The binder, a nanobody, covers a surface of the bacterial nucleoid-associated protein DCR97_07905 that is mostly helical, with glutamates and aspartates set around exposed leucines and a glycine-rich loop alongside.

Target sequence: MPKGFGQILNQAKKMQERMQKLQEEMGEKTVEAQSGGGMVTCVVNGKQEIVSLSISNEVWEERDKELIEDLIIAAINEGLNKSKDLFQDELSKITGGMQLPFGL

Starting nanobody: QGQLVESGGGLVQPGGSLRLSCADAGSFFSTSWIGWYRQAPGKERELVARISPDGKTKYADFVKGRFTISRDNAKSTLYLQMNSLKPEDTAMYYCAKLDVSPRSPNWGYWGQGTRVTVSA

Modelled complex:
Amino acid sequence: MPKGFGQILNQAKKMQERMQKLQEEMGEKTVEAQSGGGMVTCVVNGKQEIVSLSISNEVWEERDKELIEDLIIAAINEGLNKSKDLFQDELSKITGGMQLPFGL
Amino acid sequence: QGQLVESGGGLVQPGGSLRLSCADAGSFFSTSWIGWYRQAPGKERELVARISPDGKTKYADFVKGRFTISRDNAKSTLYLQMNSLKPEDTAMYYCAKLDVSPRSPNWGYWGQGTRVTVSA
């Protein structure tokens, strides 16, 4: 094997190991999002998994299924966006700012 | 931010009618949930009617059939047509607007209210 080829393979292996570590760590990091001025809040981890959802008593007592559903959707979508941004920020530290295709 | 101004309240005899208006000088009226609430002296504030951005309506059990909620998105105005009024409808009536956006700073904006008095 040429020495230049062996160095490329070593860099690729180190990148793979750092990516695996990042994925494990992202499950432990969280972001918080809300809708309706805090009437619904959610916590999402760095792997885009919903950890918790909270509906305020004020909104719950309105007993309006469609209003509550809209609030939940808004909070969750914001949380998922923040989770995606968190992952991309951490990924950029590994790649030196290089954008990976298709969510890698 | 919303600024809500209610109008159309007044003194009316039992069986009479009133039309309440709520003008929204703020933004995002067409995408907001908006409704009417009322509070009689010594009682808790209660929902009267709510209308979704898509025009779906919800009425409290005590007002079904007598009141009609509507919205005019072009004029940024909410309405409540109140027919067959009863003395128990006497209350301060408030409109409230909720922006369900994640960027909304609060649950809703309340107007100062308009008084409805139903008495002989």
């Amino acid at each position: 094997m040429p020495k230049g080829f062996g160095q490329i393979l070593n860099q690729a292996k180190k990148m793979q190991e750092r990516m695996q570590k990042l994925q494990e760590e992202m499950g432990e990091k969280t972001v918080e999002a809300q809708s309706g001025g805090g009437m619904v809040t959610c916590v999402v981890n760095g792997k885009q998994e919903i950890v918790s959802l909270s509906i305020s008593n004020e909104v719950w007592e309105e007993r309006d299924k469609e209003l509550i559903e809209d609030l939940i959707i808004a909070a969750i979508n914001e949380g998922l966006n923040k989770s995606k941004d968190l992952f991309q920020d951490e990924l950029s530290k590994i790649t030196g700012g290089m954008q990976l295709p298709f969510g890698l | 931010q919303g600024q809500l101004v209610e109008s159309g309240g007044g003194l009316v005899q039992p069986g009479g009618s009133l039309r309440l208006s709520c003008a929204d000088a703020g933004s995002f009226f067409s995408t907001s949930w908006i409704g009417w609430y009322r509070q009689a002296p010594g009682k808790e504030r209660e929902l009267v009617a709510r209308i979704s951005p898509d025009g779906k309506t919800k009425y409290a059990d005590f007002v079904k059939g007598r009141f009609t909620i509507s919205r005019d998105n072009a004029k940024s105005t909410l309405y409540l047509q109140m027919n067959s009024l009863k003395p128990e409808d006497t209350a301060m009536y408030y409109c409230a607007k909720l922006d369900v956006s994640p960027r909304s700073p609060n649950w809703g904006y309340w107007g100062q209210g308009t008084r409805v008095t139903v008495s002989a």

All structures and binding effects described here are computed, and none has been measured. Residues are numbered sequentially along each chain, with no antibody numbering scheme.

In the starting design, CDR3 residues L98, V100 and P102 rest on target L67, L71 and E78 respectively, while binder W107 lies against target M39, E58, V59 and L67. W33 in CDR1 covers target E66, L67 and D70, and framework Y37 hydrogen-bonds to target E62. In CDR2, R50 forms salt bridges with target E62 and D64, K56 pairs with target E66, and K58 reaches the backbone of target R63. Each variant makes swaps in the current lead, the best binder so far, beginning with this design.

Modeling suggests that, upon W33R/W107Y, the binder loses much of its affinity for the target. Both tryptophans lie against target L67 in the lead, and W33 also hydrogen-bonds to target D70. The variant cannot be placed reliably on the target, so its contacts are unknown. Giving up both large rings plausibly costs too much packing, but neither swap can be singled out.

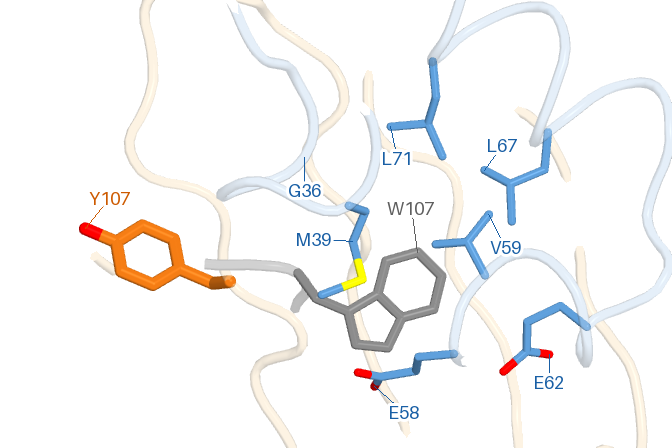
W107Y, with the variant laid onto the earlier design's pose, showing the old side chain in gray, the new one in orange, and target residues including M39, E58, E62 and L67 in blue. Throughout, dashed lines are the polar contacts of just the one model drawn; the description keeps to bonds found in a majority of the models.

Next to the current lead, the W33Y/G108R variant is predicted to bind the target better. Y33 keeps the hydrogen bond to target D70 and the packing against L67 and D70, and adds a hydrogen bond to the backbone of target E66. In CDR3, G108 has no lasting contact, whereas R108 forms salt bridges with target E58 and E62. Either swap could supply the gain, which comes even though binder R50 slips off target L67. Both are carried forward.

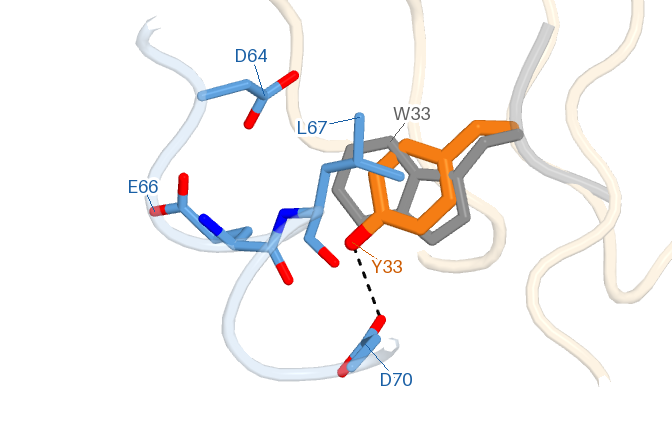
W33Y beside target D64, E66, L67 and D70.

Consider R50H/V100Q, which is predicted to hurt binding badly. In the lead, R50 pairs with target E62 and D64, and V100 sits on target L71. The variant has no trustworthy pose. A shorter, mostly neutral histidine probably serves the acids poorly, and glutamine would bring a polar amide to a leucine.

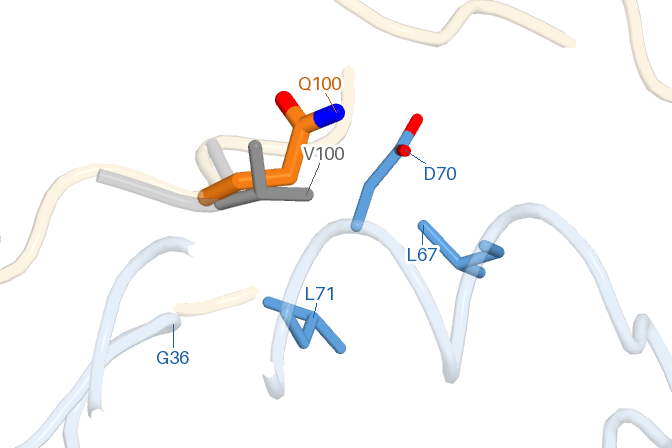
V100Q beside target G36, L67, D70 and L71.

Modeling suggests that R50K/P102H costs the binder affinity. K50 keeps the salt bridges to target E62 and D64. H102 stays against target E78, now with a hydrogen bond, and makes another, involving backbone, with target Q34. Binder K58, however, loses its bond to the backbone of target R63. With so much retained or added, the contacts do not readily explain the drop.

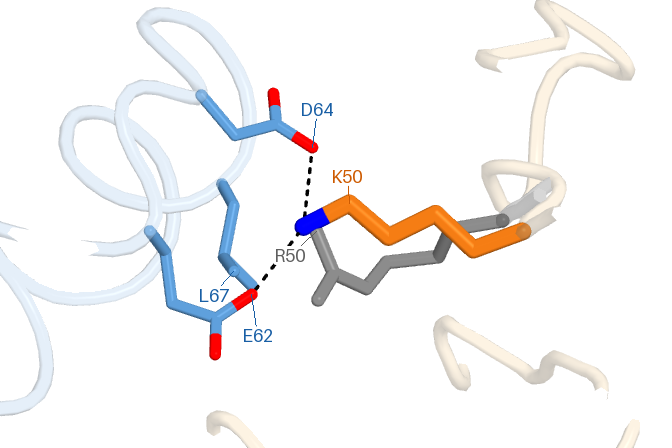
R50K beside target E62, D64 and L67.

Compared with the current lead, V100S/R103H binds worse in the model. S100 still touches target L71 and makes a main-chain hydrogen bond with target G36. In CDR3, R103 has no steady partner, and H103 only grazes target E78. Serine may be a poorer match than valine for the nonpolar leucine, or removing a positive charge near an acidic surface may matter.

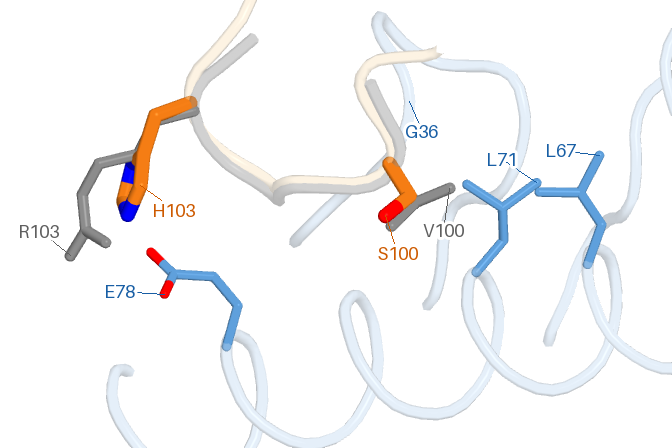
V100S/R103H with target G36, L67, L71 and E78.

Take R50D/R103Y, which is expected to hurt binding. D50 puts a negative charge beside target E62 and D64, where arginine forms salt bridges. Y103 gains packing and a hydrogen bond at target E78. Elsewhere, binder K58 picks up a bond to the backbone of target E62, and binder W107 trades packing on target E58 for L71. Repulsion at position 50 likely outweighs the additions.

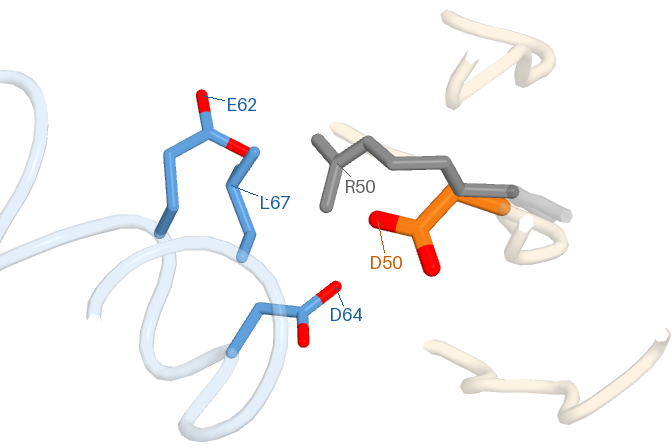
R50D beside target E62, D64 and L67.

Modeling suggests that, with S52T/R108G, affinity falls steeply. Neither serine nor threonine at CDR2 position 52 holds a steady contact. Returning position 108 to glycine removes the salt bridges to target E58 and E62, and binder K56 also stops packing against target E66. The lost bridges are the likeliest cause, in keeping with the earlier gain when R108 arrives, although neither variant changes that position alone.

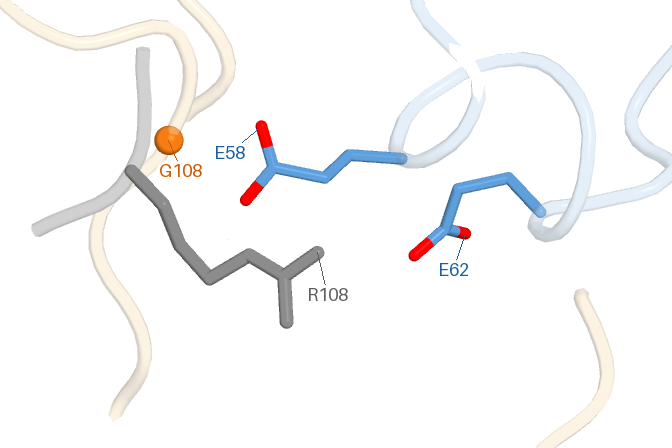
R108G beside target E58 and E62.

Next to the current lead, the S52N/S104A variant is predicted to bind about equally well. N52 reaches target E66 with a hydrogen bond that serine lacks. In CDR3, S104 makes a main-chain hydrogen bond with target G37, while A104 nestles against target G36. These changes may be minor or may cancel, and the lead stays as it is.

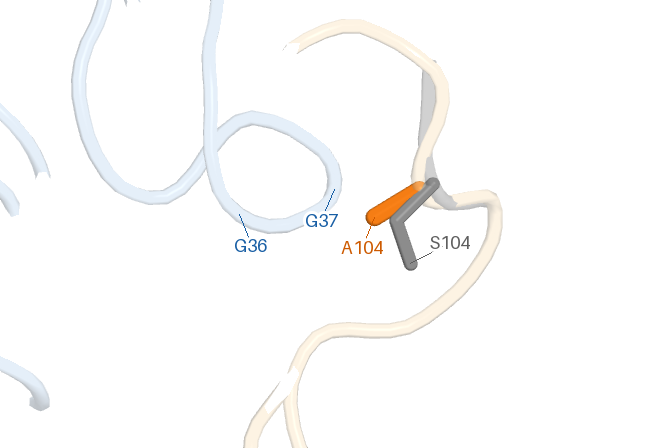
S104A beside target G36 and G37.

Turn to R50L/R108E, which greatly weakens computed binding. The lead's arginines pair with target E58, E62 and D64 between them. No dependable pose emerges for the variant, but leucine cannot form a salt bridge, and glutamate would presumably be repelled by the acids that attract R108.

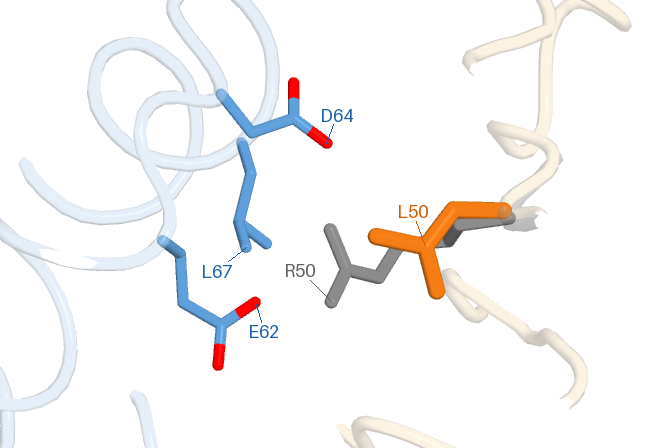
R50L, with the variant laid onto the earlier design's pose, beside target E62, D64 and L67.

Modeling suggests that, upon S104A/N106E, the binder gains affinity. A104 again lies against target G36, where serine's contact is a main-chain bond to G37, and a small methyl group plausibly suits a loop with no side chains. In CDR3, N106 only brushes target G37, and E106 has no steady contact. Since S104A brings no net gain alongside S52N, it cannot simply take the credit, and the contacts leave the improvement largely unexplained. Both swaps join the current lead.

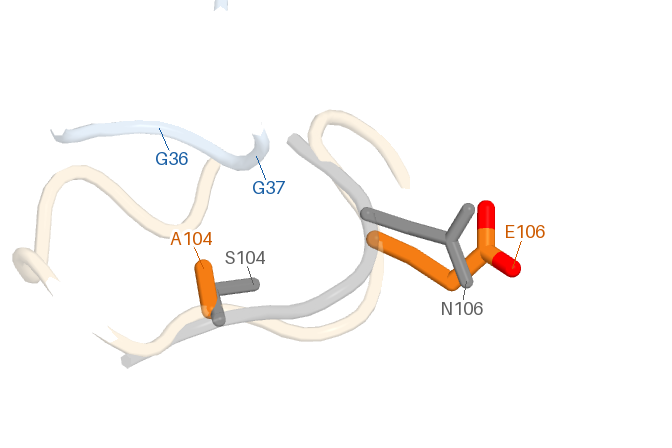
S104A/N106E with target G36 and G37.

Against the current lead, K58F/L98I is predicted to bind better. Binder K58 bonds to the backbone of target R63 and touches D64, whereas F58 spreads its ring along target E62, R63 and D64. I98 rests on target L67, as leucine does. Framework Y37 and L47 also gain packing against target E62, and binder R50 regains target L67. A closer fit across this patch may more than repay the lost charge and hydrogen bond. Both swaps are carried forward.

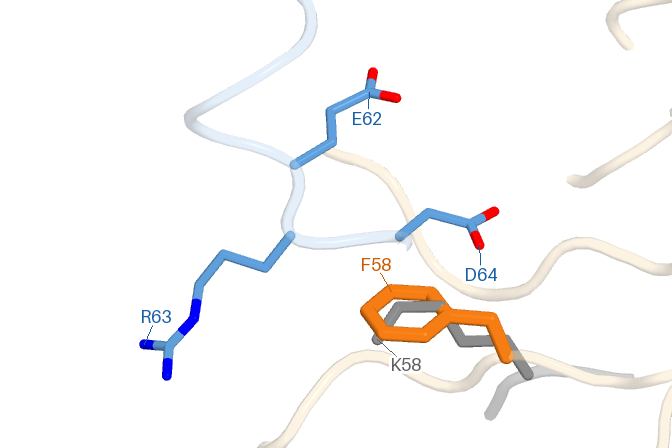
K58F beside target E62, R63 and D64.

Consider D99A/S101D, which hurts binding in the model. CDR3 position 99 makes only glancing contact as either residue. S101 has a main-chain hydrogen bond with target G36, but D101 merely skims that glycine, and binder A104 loses its packing there too. Aspartate seems to loosen the fit of CDR3 against the target loop.

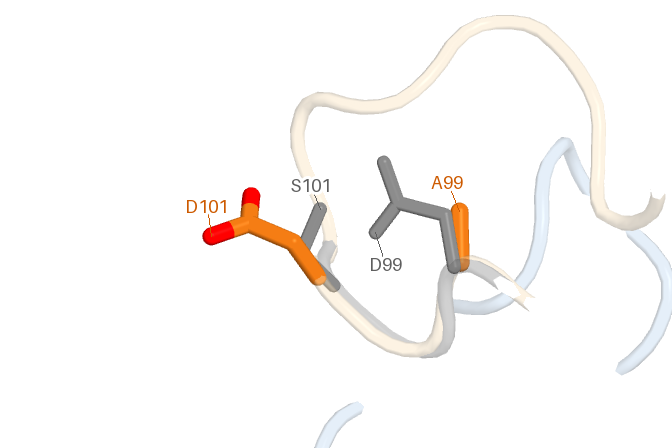
D99A/S101D, with no target residue close enough to be drawn.

Modeling suggests that F58A/A104D brings a large loss of affinity. Where F58 covers target E62, R63 and D64, A58 scarcely reaches D64, and binder L47 loses target E62. D104 gives up alanine's packing on target G36 and its main-chain bond to G37, while binder V100 and S101 lose their main-chain bonds to G36. Both patches deteriorate, so both swaps probably contribute.

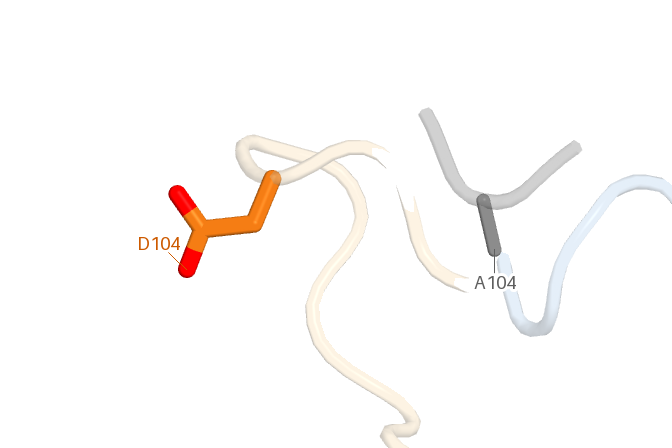
A104D, with the old binder laid onto the new pose and no target residue close enough to be drawn.

Next to the current lead, the K56Y/F58H variant is expected to bind about as well. Y56 keeps lysine's packing on target E66 without the salt bridge. H58 stays against target R63 and D64 and exchanges packing on target E62 for a hydrogen bond to its backbone. The bridge at position 56 thus appears dispensable, at least with H58 present. Neither swap is kept.

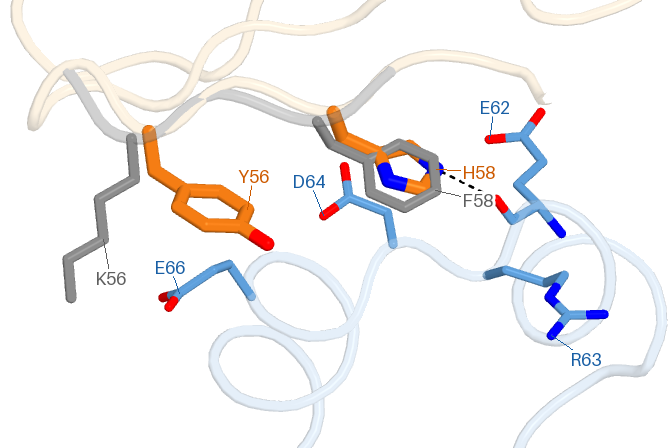
K56Y/F58H with target E62, R63, D64 and E66.

Take R50T/P102I, which is predicted to hurt binding severely. T50 hydrogen-bonds to target D64 but lacks arginine's salt bridges and its contact with target L67. I102 touches target A74 as well as E78. Binder Y33 loses packing on target E66, and binder V100 loses its main-chain bond to target G36. The missing arginine is a likely cause, though removing proline may also unsettle CDR3.

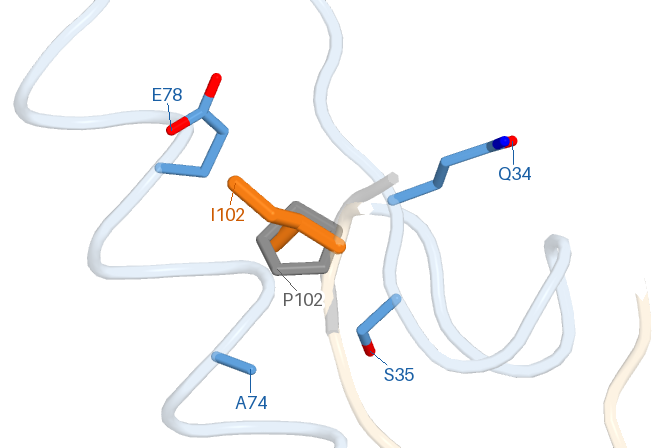
P102I beside target Q34, S35, A74 and E78.

Modeling suggests that, upon F58K/W107Y, the binder roughly retains its affinity. K58 trades the ring's broader packing for its earlier contacts with target R63 and D64. Y107 keeps tryptophan's packing on target G36, M39, E58 and V59, loses that on E62 and L67, and moves its hydrogen bond from target E58 to E62. Binder Y37 and L47 let go of target E62. The contacts do not show why these losses cost so little, but tyrosine appears tolerable here, which casts suspicion on W33R in the earlier W33R/W107Y variant. The lead is unchanged.

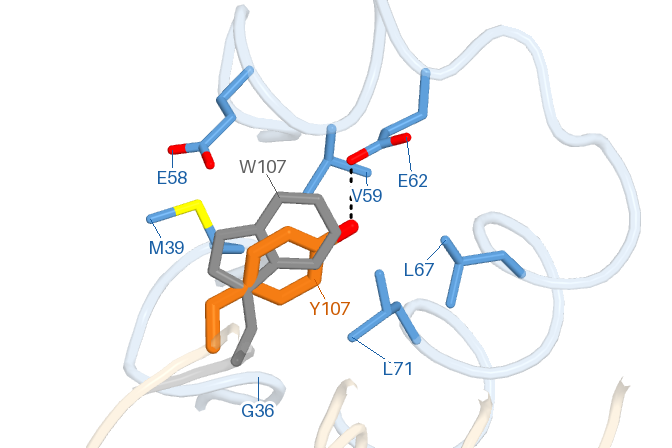
W107Y among target G36, M39, E58, V59, E62 and L67.

The best design overall is W33Y/K58F/L98I/S104A/N106E/G108R. It is predicted to bind far better than the starting nanobody, and its interface is modeled with confidence.

Final sequence: QGQLVESGGGLVQPGGSLRLSCADAGSFFSTSYIGWYRQAPGKERELVARISPDGKTFYADFVKGRFTISRDNAKSTLYLQMNSLKPEDTAMYYCAKIDVSPRAPEWRYWGQGTRVTVSA

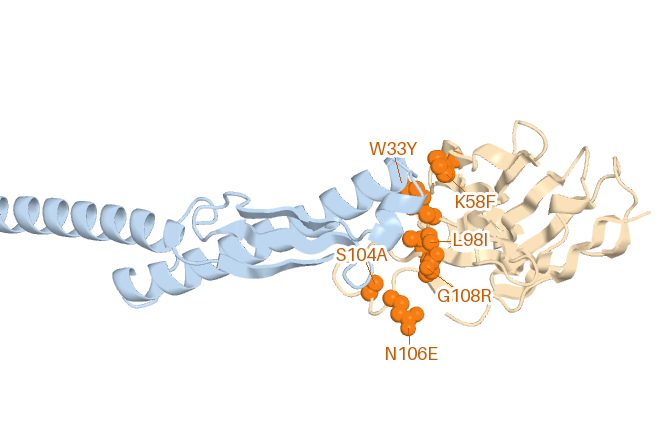
The whole final complex, with the target in pale blue, the binder in pale orange, and side chains that differ from the start as orange spheres.

The predictions favor a binder that meets target E58, E62 and D64 with long, positive side chains, namely arginines at binder positions 50 and 108. Every variant that replaces either fares worse, even with lysine at 50, although each carries a second swap. Around these charges the predictions favor aromatic rings: Y33 against target E66, L67 and D70, F58 along target E62 to D64, and W107 over target M39, V59 and L67, with framework Y37 and L47 supporting the contact at target E62. Binder positions 56, 58 and 107 show some latitude in the combinations tried.

In CDR3, the favored pattern is nonpolar I98, V100 and P102 against target L67, L71 and E78, with small residues at 101 and 104 that let the main chain bond to target G36 and G37. The changes to avoid, by these predictions, are acidic side chains at binder positions 50, 101, 104 and 108, polar ones at 100, and trimming 58 to alanine. Where a negative charge sits seems to matter, since binder E106, which has no steady target contact, is accommodated.